The target was transcription elongation factor GreA from the Parcubacteria group.

Target sequence: MKKQITKETLAKLKEELEYLKKTKRKEMAERLKEAISFGDLKENAAYHEAKDSQGFLEGRIIELEHMISNSIITDLKSSDKVIIGSKIVVTSDDGKDEFTIVSPIESNPLEGKISEDSPIGKSFIGKRKGDICETVTPSGEKLKYKIEEID

Starting minibinder sequence: NSRRRLLLFILSVPDRDVREAAESFLEQAIESGINAEIAFKINYDKLKDPEQKKLFKEFFDFYMEILKAQ

Predicted complex (target, then binder):
Amino acid sequence: MKKQITKETLAKLKEELEYLKKTKRKEMAERLKEAISFGDLKENAAYHEAKDSQGFLEGRIIELEHMISNSIITDLKSSDKVIIGSKIVVTSDDGKDEFTIVSPIESNPLEGKISEDSPIGKSFIGKRKGDICETVTPSGEKLKYKIEEID
Amino acid sequence: NSRRRLLLFILSVPDRDVREAAESFLEQAIESGINAEIAFKINYDKLKDPEQKKLFKEFFDFYMEILKAQ
């Protein structure tokens, strides 16, 4: 099933893919080539580290290509439910917070941009103004929020 | 205040292993009084994926910023 993303998000995915293919892939190839050039001394660790890094890089490239090819561009609009692109204001016992629900690639917790697939993002998706949202930390601590506004 | 901001960061992370590492770090550094850099290294070394390590490092840097702002 195709996933809806914004035009801006698609552009960012393509930009990252080009960087990984044109720049990072070459850097990784040179690291691997250098690691192989060492004799049988300490080079096994460097080879394995470079190989692991190459695997993660190639995996990320495949993931990005898949995301781009399976995306449908949409203009997200205001809704009475929290969806990707929504800006929300929530309250809790300790105060007020503002979040923007974004795709995983745009996630930046420090700027209040939370991924729809994070625990807190999942608790907001589909909720309406006035709804109570609850999340639980790995240790079992519960945090509750009330949605005050959805833009 | 400060604890809430750290928990919000944790709950904003999709990766379960990173969330567990961050909360374990908080218990060690805050509840158990372990030196923060030691607690960081303990949990950092348990993560295998470079992207997991990067995100956990961002959490640690955020923790240190909050600590300095007190």

All structures and binding outcomes here were predicted by computation, and none was measured in an assay.

## Trial 1: N1S

N1S left predicted affinity essentially unchanged. In the binder's N-terminal loop, Asn1 had no lasting contact with the target, whereas serine hydrogen-bonded to the target's Asp94. A bond at a chain end may be too exposed to add much. The starting sequence remained the working design.

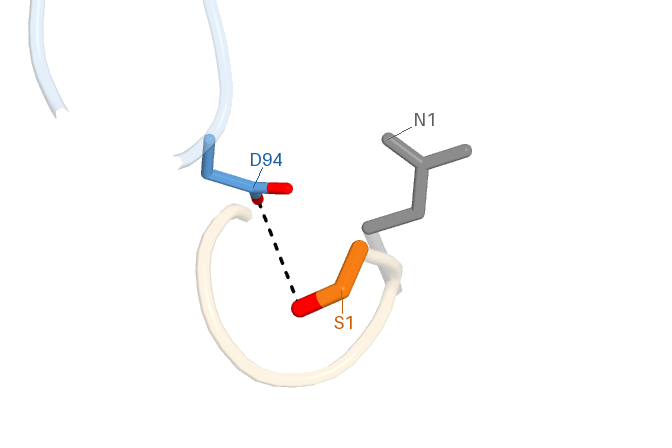
N1S beside the target's Asp94, with the old side chain gray, the new one orange and target residues blue. Here and below, any dashes link polar atoms that lie close in one sampled model; only those that persist from model to model count as bonds in the text.

## Trial 2: E23R

The call for E23R was that predicted binding went sharply down. Glu23, in binder helix 2, had hydrogen-bonded to the target's Thr137 and Ser139, including the Ser139 backbone, and rested against Pro138. Arginine removed a like-charge pairing with the target's Glu141, yet the variant could not be placed reliably. The site probably needed a hydrogen-bond acceptor, which arginine's side chain is not. The change was dropped.

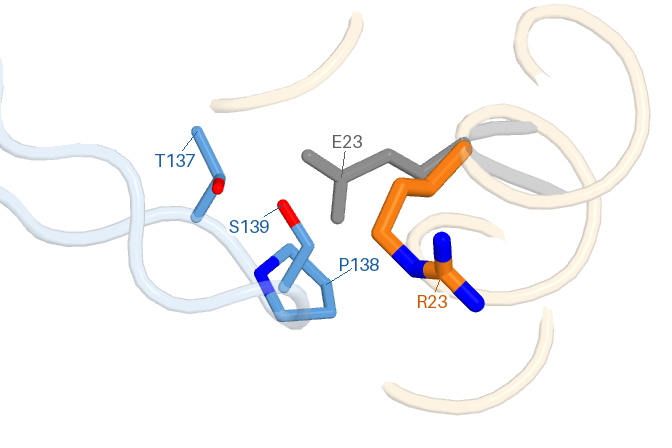
E23R laid onto the earlier design's pose, near the target's Thr137, Pro138 and Ser139.

## Trial 3: S12I

For the S12I variant, predicted affinity declined. Ser12, in binder helix 1, had sat against the target's Pro109, and with isoleucine no dependable binding arrangement emerged. A larger, branched side chain may not have fitted so close to the proline ring. Serine stayed.

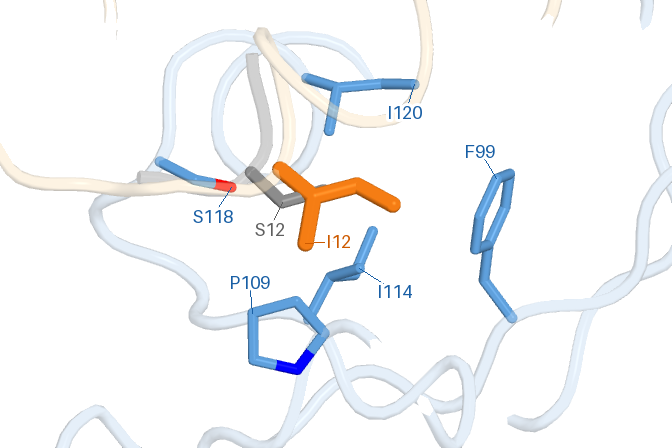
S12I with the target's Phe99, Pro109, Ile114, Ser118 and Ile120.

## Trial 4: V13T and R19H

The variant with V13T and R19H behaved as a severely compromised binder in the prediction. Val13, in the loop after binder helix 1, had only grazed the target's Ser118 and Pro119, while Arg19 in helix 2 lay against Pro119. The variant's placement was uncertain. Either added polarity at position 13 or shorter reach at position 19 could have been responsible, and neither change was kept.

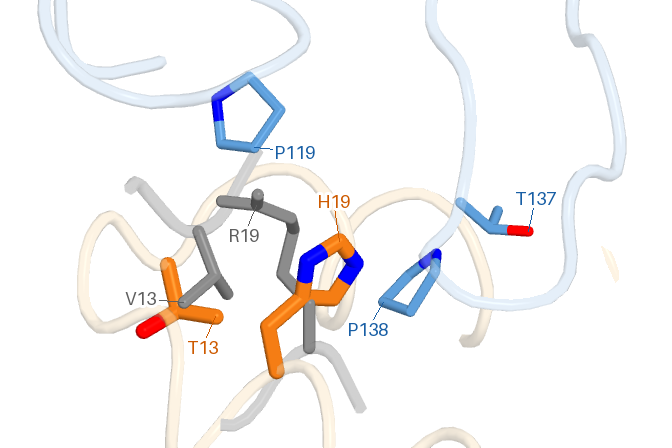
R19H and V13T with the target's Pro119, Thr137 and Pro138.

## Trial 5: I10L

I10L greatly lowered predicted affinity. Ile10, in binder helix 1, had no persistent target contact, and the leucine variant gave no trustworthy complex. The contacts did not explain so large a loss from so conservative a swap. Isoleucine was retained.

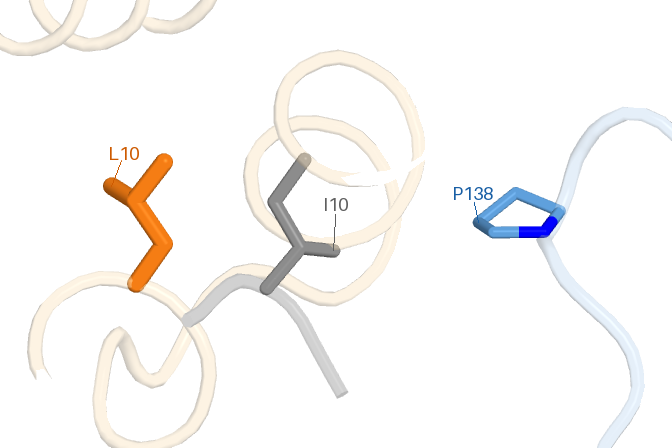
I10L near the target's Pro138.

## Trial 6: R4E and E23L

For R4E with E23L, the call was a steep drop in predicted binding. Arg4, in binder helix 1, had formed a salt bridge with the target's Asp97, hydrogen-bonded to Ser92 and leaned on Asp94. Glutamate brought negative charge to that acidic patch, while leucine at binder position 23 could not hydrogen-bond to the target's Thr137 or Ser139. Either could explain why no reliable complex emerged. Both were discarded.

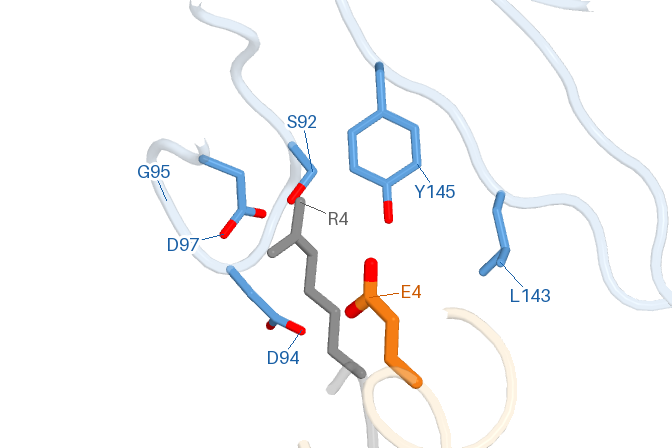
R4E with the target's Ser92, Asp94, Gly95, Asp97, Leu143 and Tyr145.

## Trial 7: E23A

For the E23A variant, modelled affinity fell steeply. Alanine removed the carboxylate that had engaged the target's Thr137 and Ser139, and the binder's position became uncertain. Since even a small side chain fared badly, lost hydrogen bonding seemed a likelier cause than crowding. Glu23 stayed in the working design.

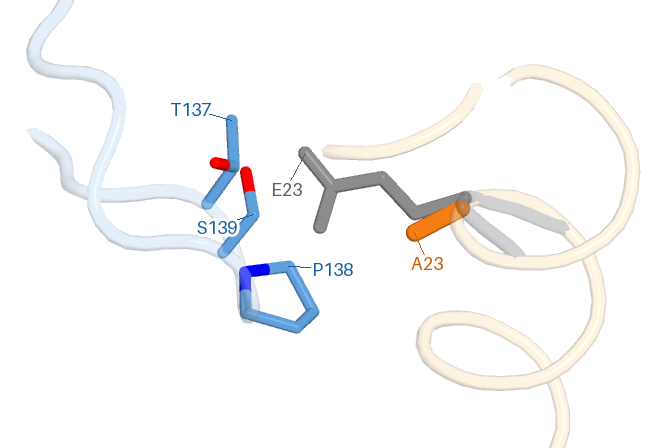
E23A laid onto the earlier design's pose, beside the target's Thr137, Pro138 and Ser139.

## Trial 8: N1S and E23D

The variant with N1S and E23D behaved as an improved binder in the prediction. The binder's Ser1 hydrogen-bonded to the target's Asp94, now through its backbone as well. Asp23 kept the contact with the target's Pro138 and the bonds to the side chain and backbone of Ser139. It gave up the Thr137 bond but was no longer close to Glu141. The binder's Glu20 also came off the target's Pro138.

The shorter acid may have preserved the useful bonds with less repulsion. N1S alone had been neutral, which pointed toward E23D, although that change was not tested alone. Both entered the working design.

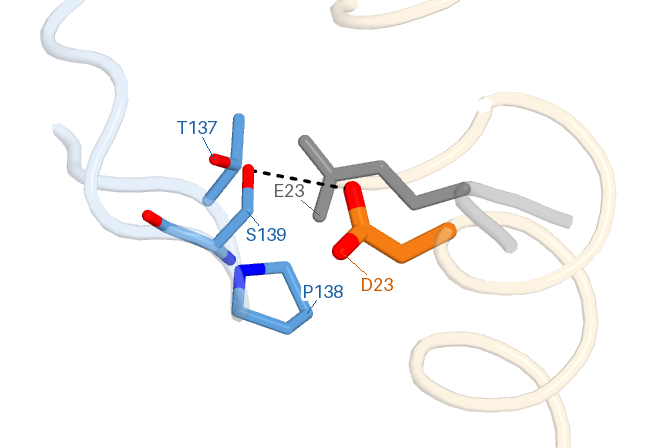
E23D with the target's Thr137, Pro138 and Ser139.

## Trial 9: D23K

D23K lowered predicted affinity by a wide margin. The binder's Asp23 had held the target's Pro138 and Ser139, and the lysine variant could not be positioned with confidence. Like arginine and alanine, lysine has no side-chain acceptor, which again suggested that this loop needed one. Aspartate stayed.

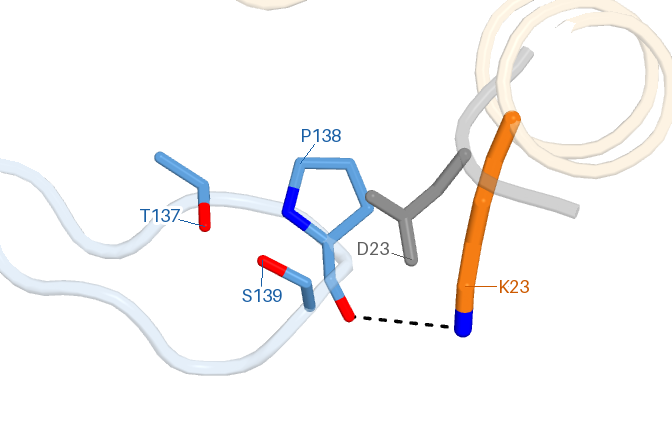
D23K beside the target's Thr137, Pro138 and Ser139.

## Trial 10: P14I

The call for P14I was that predicted binding went up. Pro14, in the loop between binder helices 1 and 2, had touched the target's Asp117 and Ser118. Isoleucine kept those contacts and also reached Pro104 and Ser115, probably covering surface that the compact proline ring had left open. P14I joined the working design.

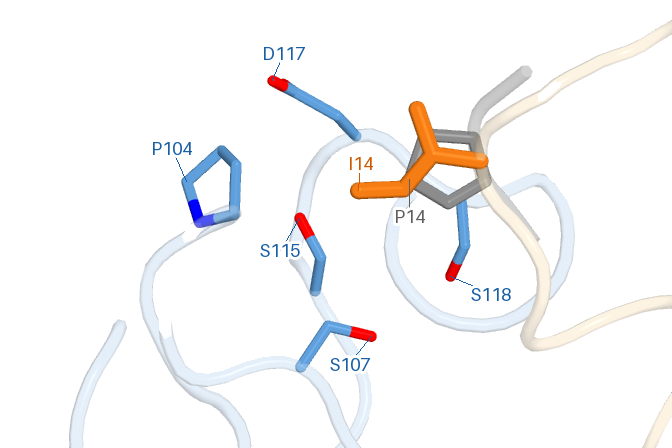
P14I with the target's Pro104, Ser107, Ser115, Asp117 and Ser118.

## Trial 11: S1E and V13S

With S1E and V13S, predicted affinity declined sharply. The binder's Glu1 lost serine's hydrogen bonds and only brushed the target's like-charged Asp94. Ser13 still skimmed the target's Ser118 and Pro119 but lost valine's light touch on Pro109, and the neighboring Ile14 came away from the target's Pro104 and Ser115. Charge repulsion, a shifted binder loop or both may have been to blame. Neither change was adopted.

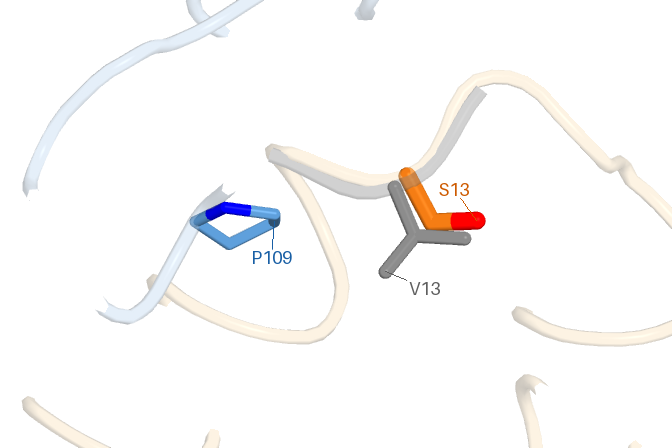
V13S near the target's Pro109.

## Trial 12: L7W

Variant L7W behaved as a weaker binder in the prediction. Leu7, in binder helix 1, had rested on the target's Leu143, and tryptophan spread onto Thr137 and Glu141 too. The binder's Ile10 and Leu11 gained contact with the target's Pro138 and Pro119, respectively, but Arg3 lost its salt bridge to the target's Glu141. The bulky ring may have displaced that bridge at a cost the extra contact did not repay. Leucine stayed.

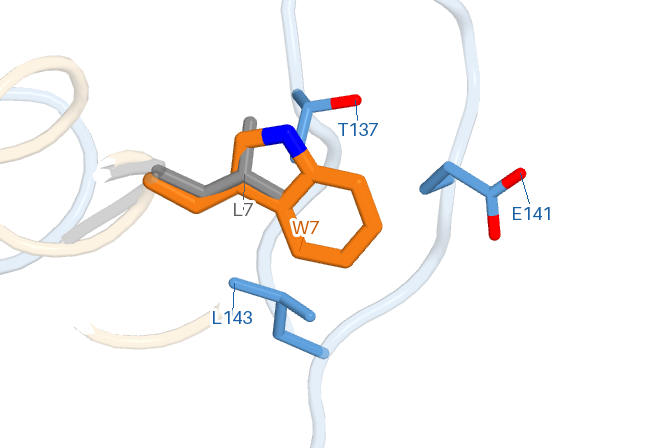
L7W with the target's Thr137, Glu141 and Leu143, the old binder laid onto the new pose.

## Trial 13: L8V

L8V raised predicted affinity. Leu8, in binder helix 1, had contacted the target's Asp97, Phe99 and Tyr145. Valine kept the aromatic partners and exchanged the charged Asp97 for nonpolar Ile120. The binder's Arg4 also settled against the target's Leu143 and Tyr145, and Leu11 reached the target's Thr135. The smaller side chain may have let the helix sit more snugly on these strands. L8V was carried into the working design.

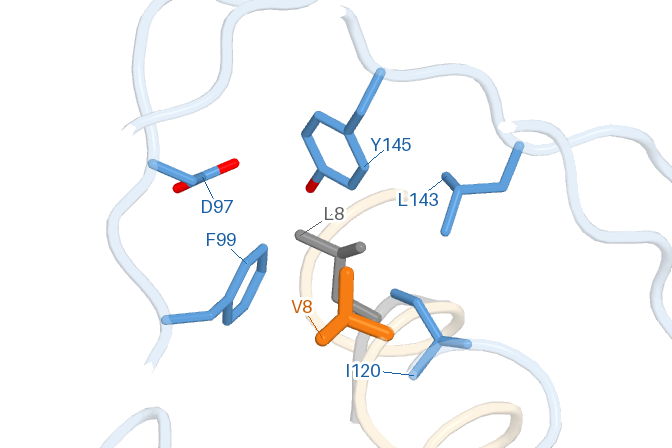
L8V with the target's Asp97, Phe99, Ile120, Leu143 and Tyr145.

## Trial 14: E27R and E31D

For E27R with E31D, the call was that predicted binding stayed flat. Neither glutamate, both in binder helix 2, had engaged the target consistently. Arg27 reached the target's Ser139, Asp31 made no lasting contact, and the binder's Arg19 picked up the target's Pro138. These additions were probably too peripheral to matter, and the working design stood.

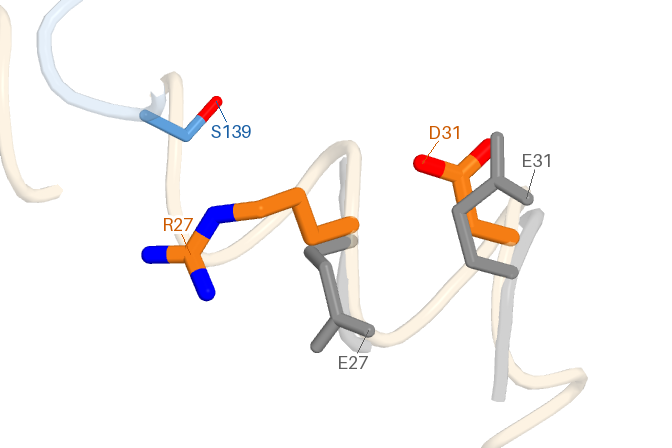
E27R and E31D with the target's Ser139, the old binder laid onto the new pose.

## Trial 15: E27R and K53R

With E27R and K53R, modelled affinity held steady. The binder's Arg27 again lay against the target's Ser139, while position 53 in helix 4 had no regular target contact with either residue. A new salt bridge between the binder's Arg4 and the target's Asp93 brought no evident benefit. Neither change was kept.

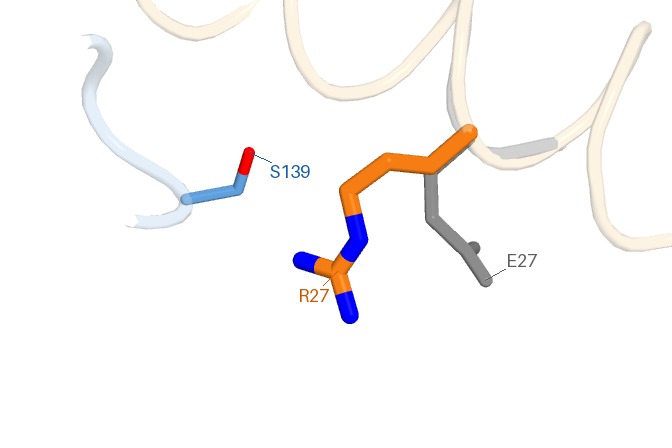
E27R beside the target's Ser139, the old binder laid onto the new pose.

## Trial 16: L11Y

Variant L11Y behaved as a compromised binder in the prediction. Leu11, in binder helix 1, had nestled among the target's Ile120, Thr135, Thr137 and Leu143. Tyrosine kept the backbone-to-backbone hydrogen bond with Ile120 and touched both threonines, but traded side-chain contact with Ile120 and Leu143 for Pro119 and Pro138.

The binder's Glu20 and Asp23 came off the target's Pro138, and Asp23 lost its bond to the Ser139 backbone. New contacts from the binder's Arg4 to Tyr145 and Val8 to Leu143 did not compensate. The ring probably fitted the hydrophobic site poorly, and it was not adopted.

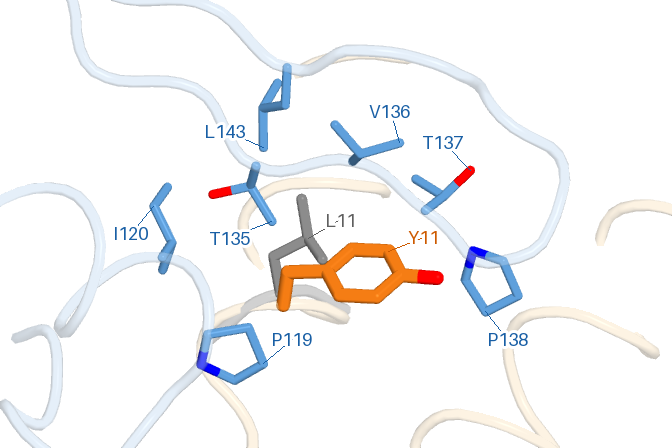
L11Y with the target's Pro119, Ile120, Thr135, Val136, Thr137, Pro138 and Leu143.

## Trial 17: I30A and F56L

I30A with F56L left predicted affinity about where it was. These positions, in binder helices 2 and 4, made no sustained target contact before or after, which probably explained the tolerance of smaller side chains. The working design was unchanged.

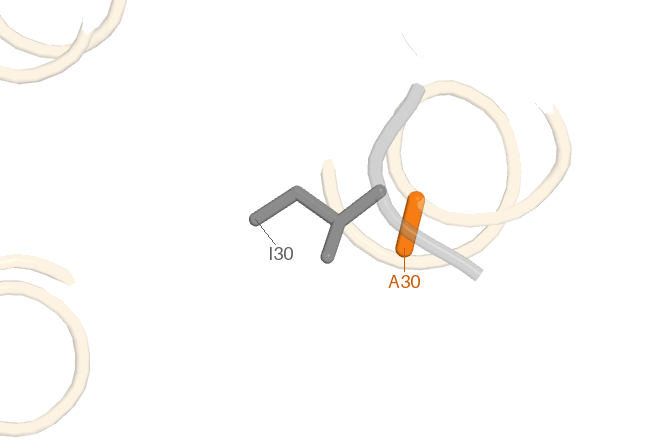
I30A, with no target residue close enough to be drawn.

## Trial 18: R3M and L11N

The call for R3M with L11N was that predicted binding went down. In binder helix 1, Met3 lost arginine's salt bridge to the target's Glu141. Asn11 kept the backbone bond to the target's Ile120, touched Pro119 and hydrogen-bonded to Thr135 and the Val136 backbone. Like tyrosine, however, it lost side-chain contact with Ile120 and Leu143.

The binder's Arg4 traded a bond to the target's Lys144 backbone for one to Tyr145, Val8 shifted from Tyr145 to Leu143, and Leu7 reached Thr137. The lost salt bridge and lost hydrophobic contact were both plausible causes, and both changes were dropped.

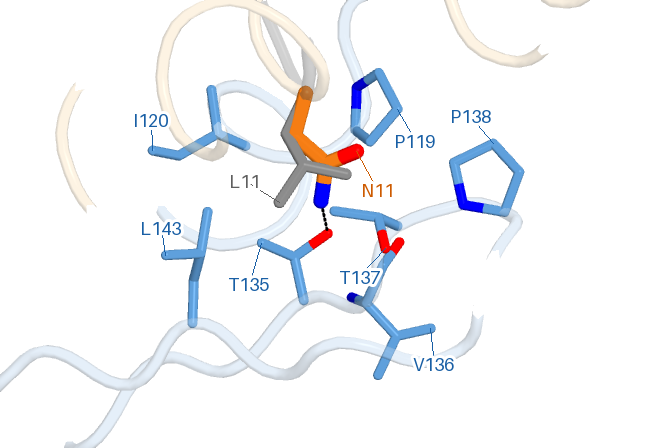
L11N with the target's Pro119, Ile120, Thr135, Val136, Thr137, Pro138 and Leu143.

## Trial 19: I42T

For the I42T variant, predicted affinity held steady. Position 42, in binder helix 3, did not engage the target as either isoleucine or threonine, so the added polarity probably had little to act on. The change was not carried forward.

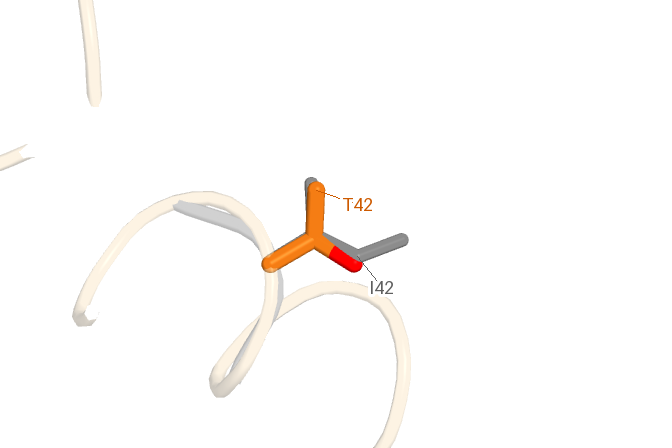
I42T with the old binder laid onto the new pose and no target residue close enough to be drawn.

## Final design

The best design came from trial 13 and carried N1S, L8V, P14I and E23D. It was predicted to bind far better than the starting design, with a confidently modelled interface.

Final sequence: SSRRRLLVFILSVIDRDVREAADSFLEQAIESGINAEIAFKINYDKLKDPEQKKLFKEFFDFYMEILKAQ

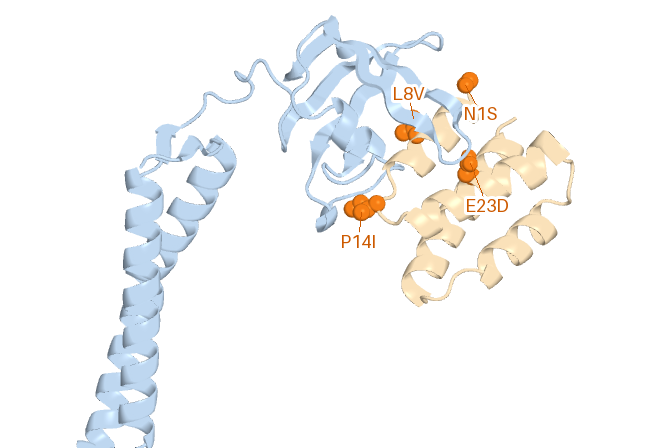
The whole final complex, with the target pale blue, the binder pale orange and side chains that differ from the start as orange spheres.

## What the target wants

The predictions favored modestly sized nonpolar side chains at the center of binder helix 1: Val8 against the target's Phe99, Ile120 and Tyr145, and Leu11 against Ile120, Thr135, Thr137 and Leu143, with its backbone bonded to Ile120. In the next binder loop, isoleucine suited position 14, reaching the target's Pro104 and Ser115. The binder's Phe9 and Phe62 covered the target's Leu110 but were never varied.

Around this core, the favored design placed an acid at binder position 23, with aspartate bonding to the target's Ser139. Its Arg3 paired with the target's Glu141 and its Arg4 with Asp94, though neither arginine was changed alone.

The predictions argued against bulkier residues at binder positions 7, 11 and 12, basic or nonpolar residues at 23, and leucine at 10. Acids at 1 or 4 and polar residues at 13 were also suspect, but appeared only in paired changes. Changes at 27, 30, 31, 42, 53 and 56 made little predicted difference. Overall, a close fit appeared to matter more than added contact.